A tryptophan set in a loop is the most distinctive residue of this site on a WYL domain-containing protein from an unclassified Streptomyces. Around it lie arginines, aspartates and small nonpolar side chains. The binder is an antibody Fv, numbered sequentially along each chain. All structures and binding outcomes here are computed, not measured.

Target sequence: MIRTLRTARRSLRAALAAGRHMVSAAISAHHRLLVRLLAAADTGAVVRIRYQDQHGTVSVRDISPHTLRPTNAGDITVRAFDWRDGEDTTFRTDRIQLAA

Starting design: VH: DVQLQESGPSLVKPSQTLSLTCSVTGDSITRGLWSWIRKFPGNRLEYMGYVDAFGDTYYNPSLKSRISITRDTSKNQYYLDLNSVTTEDTATYYCANLYMFYWGQGTLVTVSA VL: DIVLTQSPATLSVTPGNSVSLSCRASQSVYKALHWYQQKSHESPRLLIKFISKLESGIPSRFSGSGSGTDFTLSINSVETEDFGMYFCQQGSDLHPTFGGGTKLEIK

Backbone model:
Amino acid sequence: MIRTLRTARRSLRAALAAGRHMVSAAISAHHRLLVRLLAAADTGAVVRIRYQDQHGTVSVRDISPHTLRPTNAGDITVRAFDWRDGEDTTFRTDRIQLAA
Amino acid sequence: DVQLQESGPSLVKPSQTLSLTCSVTGDSITRGLWSWIRKFPGNRLEYMGYVDAFGDTYYNPSLKSRISITRDTSKNQYYLDLNSVTTEDTATYYCANLYMFYWGQGTLVTVSA
Amino acid sequence: DIVLTQSPATLSVTPGNSVSLSCRASQSVYKALHWYQQKSHESPRLLIKFISKLESGIPSRFSGSGSGTDFTLSINSVETEDFGMYFCQQGSDLHPTFGGGTKLEIK
Repeated sequence: MIRTLRTARRSLRAALAAGRHMVSAAISAHHRLLVRLLAAADTGAVVRIRYQDQHGTVSVRDISPHTLRPTNAGDITVRAFDWRDGEDTTFRTDRIQLAA
Repeated sequence: DVQLQESGPSLVKPSQTLSLTCSVTGDSITRGLWSWIRKFPGNRLEYMGYVDAFGDTYYNPSLKSRISITRDTSKNQYYLDLNSVTTEDTATYYCANLYMFYWGQGTLVTVSA
Repeated sequence: DIVLTQSPATLSVTPGNSVSLSCRASQSVYKALHWYQQKSHESPRLLIKFISKLESGIPSRFSGSGSGTDFTLSINSVETEDFGMYFCQQGSDLHPTFGGGTKLEIK
């Protein structure tokens, strides 16, 4: 009984630690994306992104960021030149992943 | 005005590595996306790959095992290395930035025994 | 890879007449379709970007049209300086590709 309880408690602590690592990794990935977008806006770089629109459709875009701005809803958007469509477009950064 | 200039050997022997330099003036290679493109006899153009402002690269899958693109930001230069060349690699090589539509003058490289 | 098919391969024209050059993509390239002129021993010269946007310094007799997969470069009243090769290029995905070219010959 005591050995079983110790094993169960260690497993729970390991699961909680794994959960904290996953949340921290997700926050870090978004932070790295924002840093990369800001650096690109400053340097005029082109960034290759995977973007999921509001309907769930995924596309790959090459963009030249101009500015990042928060919205009233607390999201962060990036205004960028979209090299696919040849015009400036606003992207929600929570819908962006960096693509290779 | 931005200028791109290719330099390197005009003759390379089969099995050797073809190495070219692109010297960029008028803009910084820490900005944008810097490419190599080649034109074969018969006017076919092939996109080879790029290095971006962050030092990340993309390579055409047909060349992936043989190609390397690098840069030296202190010299504002980027480079092409193409390993294990054959006569089929004979082409005019261009450095280019296709997002700003800049092209170099091109340099003919002949691969011949 | 997205294949760009240009036609005709060669087009002969008397100066003063108008011509149209075709570029067809194997899948949609959206608006990321560009046209270049290349004369012998020169680098490509951008004519038109994003289907129809005329590059600064290019004569207004050049124009572009089309959408999605079918694109046209038009030259109204061809001049002798217009002879050479014409290429389309797509930049809609991770791997830019080029058409095989159209040679414009002046009679």

Antibody residues are marked heavy or light, and all others belong to the target.

Round 1. Heavy Gly32 grazes Gly44, Ala45 and Val46, and light Tyr30 rests on Arg84. Heavy Tyr99, in CDR-H3, lies against Val46 and Trp83 and hydrogen-bonds to Asp62. What follows from heavy G32A + heavy Y99N + light Y30I?

Result: Predicted binding is weaker. Heavy Asn99 keeps the Asp62 bond but leaves Val46, and heavy Ala32 brushes only Val46. Light Ile30 still meets Arg84, although light Lys31 loses its backbone bond to that residue. No single swap can be blamed.

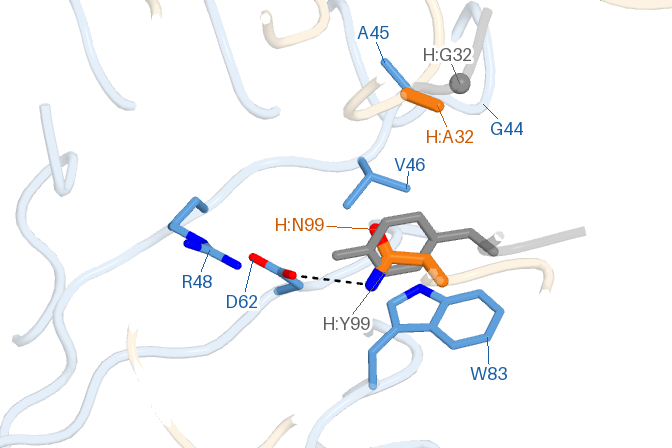
Heavy Y99N + G32A near Val46, Asp62 and Trp83, with old side chains gray, new ones orange and target residues blue. The close-ups each come from a single predicted structure, whose polar contacts are dashed; the description keeps to bonds found in a majority of the models.

Round 2. Light Lys53, in CDR-L2, hydrogen-bonds to the backbone of Gly86. How does light K53S fare?

Result: Predicted binding hardly changes, and the starting design stays. The short serine makes no lasting contact, suggesting that this bond contributes little.

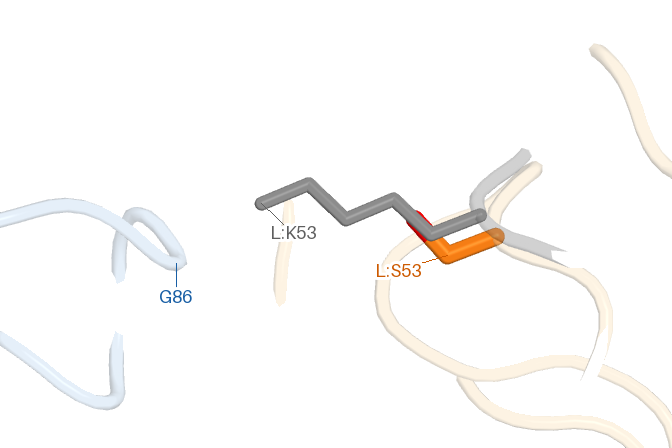
Light K53S beside Gly86.

Round 3. Light Gly91, in CDR-L3, just skims Trp83. What does light G91L do?

Result: Predicted binding is about the same, so the swap is not kept. Leucine also only skims Trp83, and its bulk apparently finds nothing to fill.

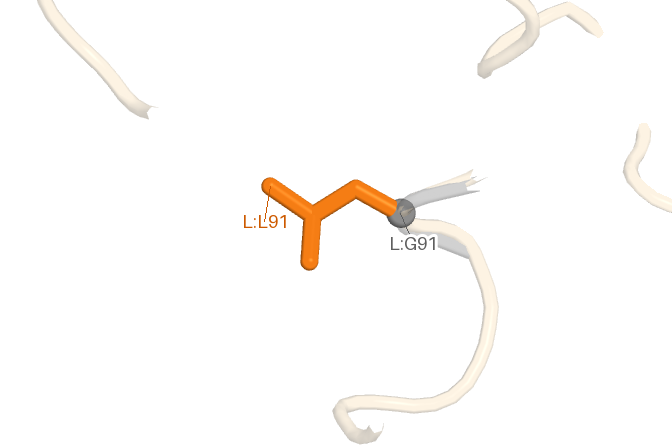
Light G91L, with no target residue near enough to be drawn.

Round 4. Light Phe50, in CDR-L2, sits against Phe81, Trp83 and Gly86. What happens with light F50R?

Result: The swap gives weaker predicted binding. Arginine retains only Gly86, and light Lys53 loses its hydrogen bond. A flexible, charged side chain is probably a poor partner for this aromatic patch.

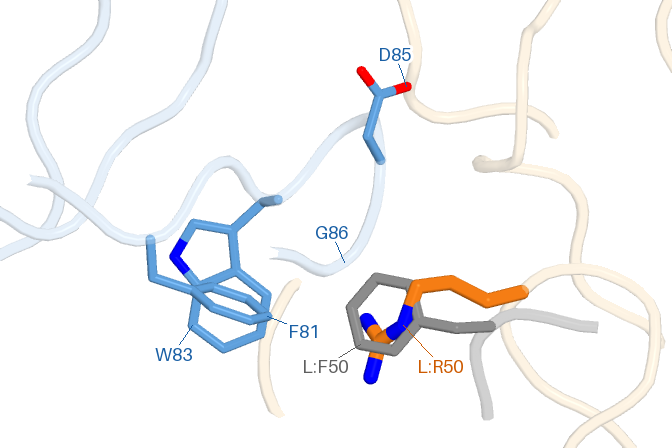
Light F50R near Phe81, Trp83 and Gly86.

Round 5. Heavy Tyr99 touches Val46 and Trp83 while bonding to Asp62. How does heavy Y99I compare?

Result: Predicted binding weakens. Isoleucine lies against Asp62 and Trp83 but cannot donate a side-chain hydrogen bond, which likely leaves the carboxylate short of a partner. Other contacts shift too: light Phe50 loses Phe81, and light Lys31 loses its bond to Arg84.

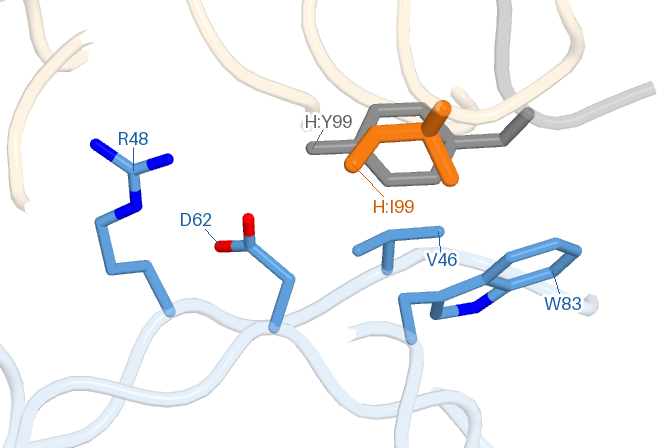
Heavy Y99I near Val46, Asp62 and Trp83.

Round 6. Heavy Arg31 bonds to the Thr43 backbone, heavy Phe54 covers Arg36, Ala39, Ala40 and Ala45, and heavy Tyr99 meets Val46, Asp62 and Trp83. What comes of heavy R31Y + F54Y + Y99K?

Result: Together they make predicted binding weaker. Heavy Lys99 forms a salt bridge with Asp62 but leaves Val46. Heavy Tyr31 touches Thr43 and Gly44 without the bond, and heavy Tyr54 loses Ala39 and Ala40. These losses may outweigh the salt bridge, but their effects cannot be separated.

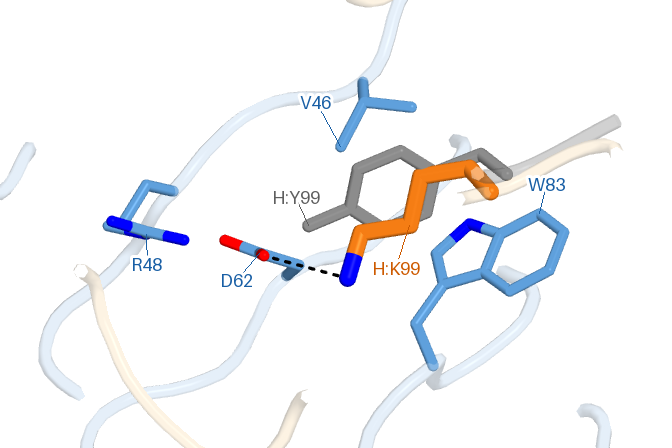
Heavy Y99K near Val46, Asp62 and Trp83.

Round 7. Light Phe50 rests on Phe81, Trp83 and Gly86. What is the effect of light F50T?

Result: Predicted binding is far weaker. Threonine has no steady hold on the target, whereas the longer arginine at least reached Gly86. The patch seems to need a large, flat, nonpolar side chain.

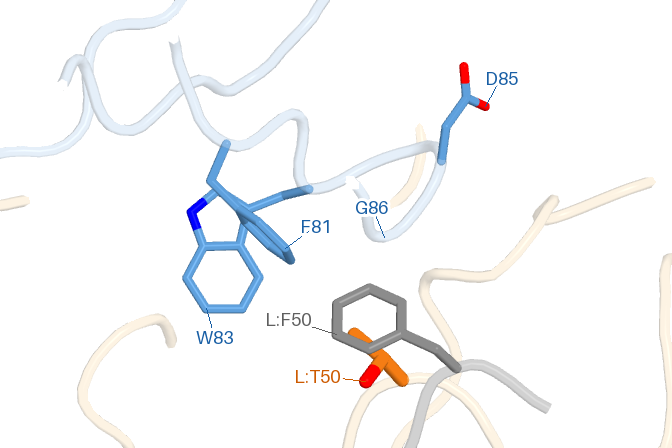
Light F50T near Phe81, Trp83 and Gly86.

Round 8. Heavy Tyr99 bonds to Asp62 and touches Val46 and Trp83. Where does heavy Y99Q lead?

Result: Predicted binding holds level, and tyrosine stays. Glutamine keeps the Asp62 bond and the Trp83 contact, while heavy Met100 also settles on Trp83. Set beside isoleucine, this suggests that a hydrogen-bond donor matters more than a ring, although round 1 shows that a donor is no guarantee.

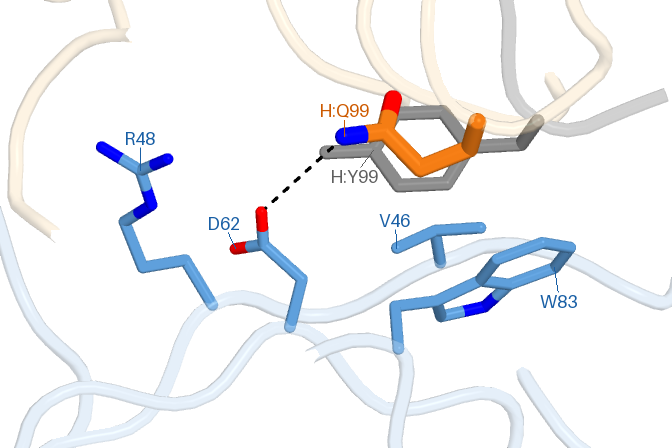
Heavy Y99Q near Val46, Asp62 and Trp83.

Round 9. Light Leu94, in CDR-L3, touches Arg48 and Val60, and its backbone hydrogen-bonds to Arg48. What does light L94P bring?

Result: There is no real change in predicted binding, and the swap is dropped. Proline preserves the backbone bond but gives up the packing, which therefore seems dispensable.

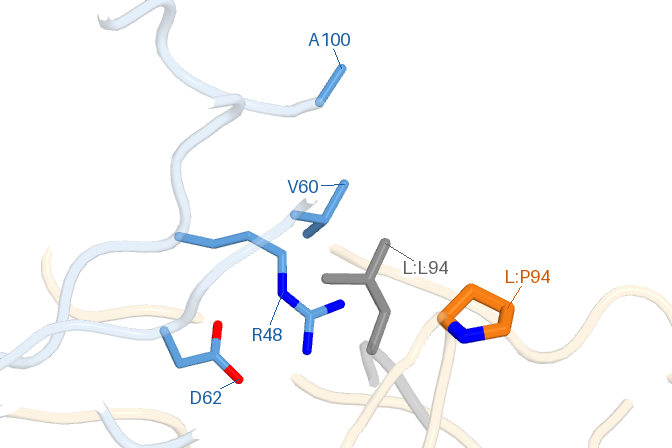
Light L94P near Arg48 and Val60.

Round 10. Heavy Asp52, in CDR-H2, only grazes Arg36. How does heavy D52H turn out?

Result: Predicted binding comes out weaker, even though histidine lies against Val46 and bonds to its backbone. The new contacts do not explain this. Removing a negative charge near Arg36 may be the cost.

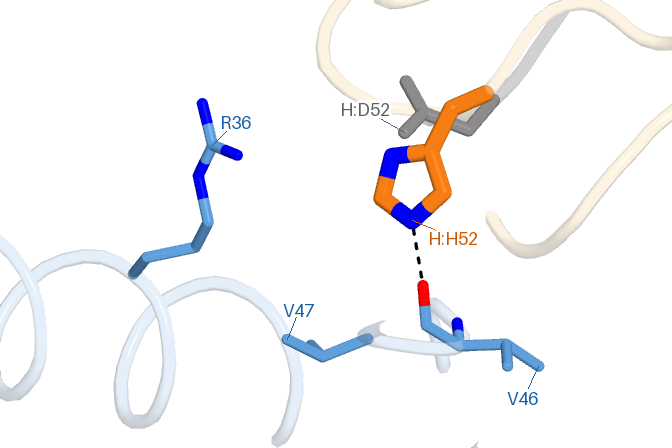
Heavy D52H near Arg36, Val46 and Val47.

Round 11. Heavy Leu33, in CDR-H1, makes slight contact with Val46. What happens with heavy L33R?

Result: Predicted binding is stronger, and this becomes the best design so far. The long arginine lies along Val46 and forms a salt bridge with Asp62. Those gains apparently outweigh its closeness to the like-charged Arg48.

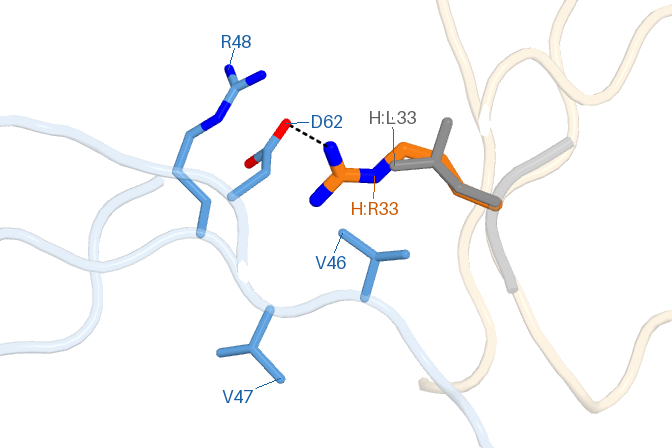
Heavy L33R near Val46, Arg48 and Asp62.

Round 12. In the best design so far, light Leu94 holds Arg48 only through a backbone hydrogen bond. What does light L94V do?

Result: Predicted binding is much as before, so leucine remains. Valine merely brushes Arg48 and lacks the bond, suggesting that this too matters little.

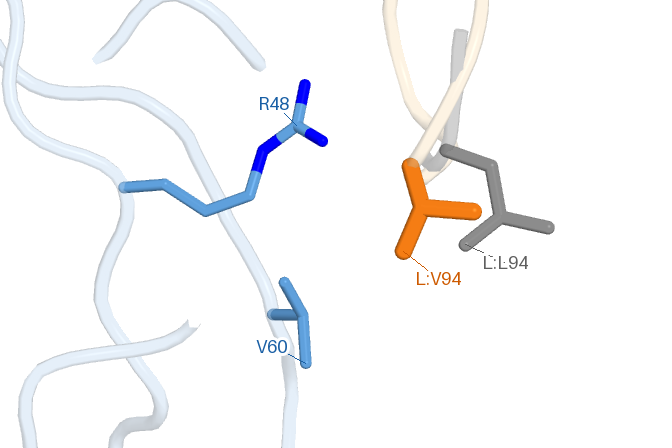
Light L94V near Arg48 and Val60.

Round 13. Heavy Arg31, in CDR-H1, rests on Thr43 and hydrogen-bonds to its backbone. How does heavy R31N fare?

Result: Predicted binding grows stronger, and the swap joins heavy L33R. Asparagine only skims Thr43, Gly44 and Ala45, while heavy Phe54 gains Val47. That gain also appeared in rounds 1 and 5, so the contacts offer no clear explanation. Shedding positive charge against an arginine-rich target may help.

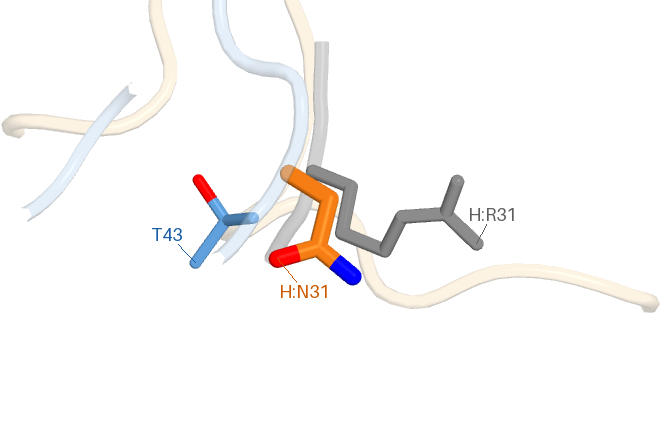
Heavy R31N beside Thr43.

Round 14. Heavy Tyr99 engages Val46, Asp62 and Trp83, while heavy Met100 and light His95 have no steady target contact. What follows from heavy Y99H + heavy M100P + light H95P?

Result: The combination gives stronger predicted binding, and all three swaps carry forward. Heavy His99 keeps the Asp62 bond and still meets Val46 and Trp83. Heavy Pro100 grazes Trp83, light Pro95 stays clear of the target, and light Leu94 trades its Arg48 bond for packing. The prolines may stiffen their loops, but no swap can be credited alone.

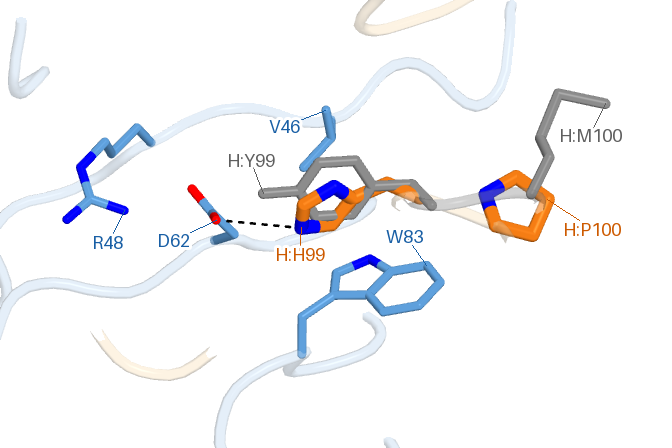
Heavy Y99H + M100P near Val46, Asp62 and Trp83.

Round 15. Light Lys31, in CDR-L1, touches Asp85 and shares a backbone-to-backbone hydrogen bond with Arg84. What is the effect of light K31S?

Result: Predicted binding is essentially unchanged, and lysine stays. Serine keeps both contacts, as might be expected when the bond belongs to the main chain.

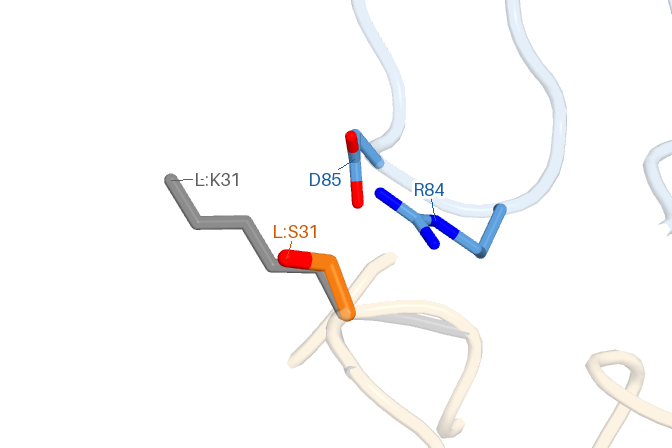
Light K31S near Arg84 and Asp85.

The best design overall comes from round 14 and carries heavy R31N + L33R + Y99H + M100P with light H95P. Its modelled interface is confident, and its predicted binding is far stronger than that of the start.

Final design: VH: DVQLQESGPSLVKPSQTLSLTCSVTGDSITNGRWSWIRKFPGNRLEYMGYVDAFGDTYYNPSLKSRISITRDTSKNQYYLDLNSVTTEDTATYYCANLHPFYWGQGTLVTVSA VL: DIVLTQSPATLSVTPGNSVSLSCRASQSVYKALHWYQQKSHESPRLLIKFISKLESGIPSRFSGSGSGTDFTLSINSVETEDFGMYFCQQGSDLPPTFGGGTKLEIK

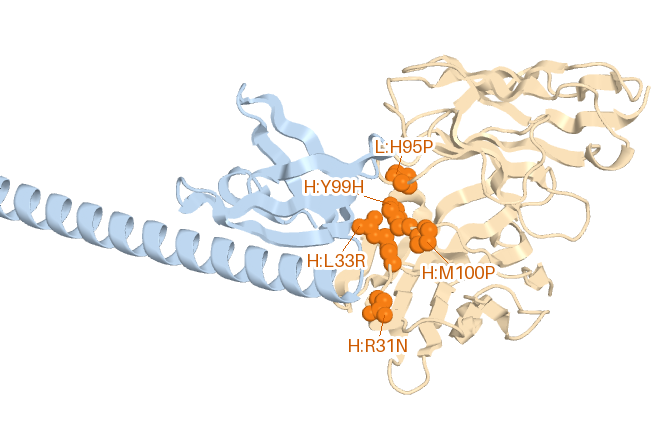
The whole final complex, with the target pale blue, the binder pale orange and side chains that differ from the start as orange spheres.

The predictions favor a binder that covers the aromatic patch and supplies partners for Asp62. Light position 50 wants a large aromatic side chain against Phe81 and Trp83, and heavy Phe101 also meets Trp83 in the final model. Asp62 is well served by arginine at heavy 33 and a neutral hydrogen-bond donor at heavy 99 that also reaches Trp83. Heavy 31 does better with asparagine than arginine.

The final model also retains backbone bonds from light 31 and 32 to Arg84, heavy Phe54 against Arg36, Ala45 and Val47, and a salt bridge from heavy Asp56 to Arg36, though none was tested in isolation. Light 31, 53, 91 and 94 tolerate the swaps tried. The predictions argue against a small or charged residue at light 50, a purely nonpolar one at heavy 99, and histidine in place of heavy Asp52.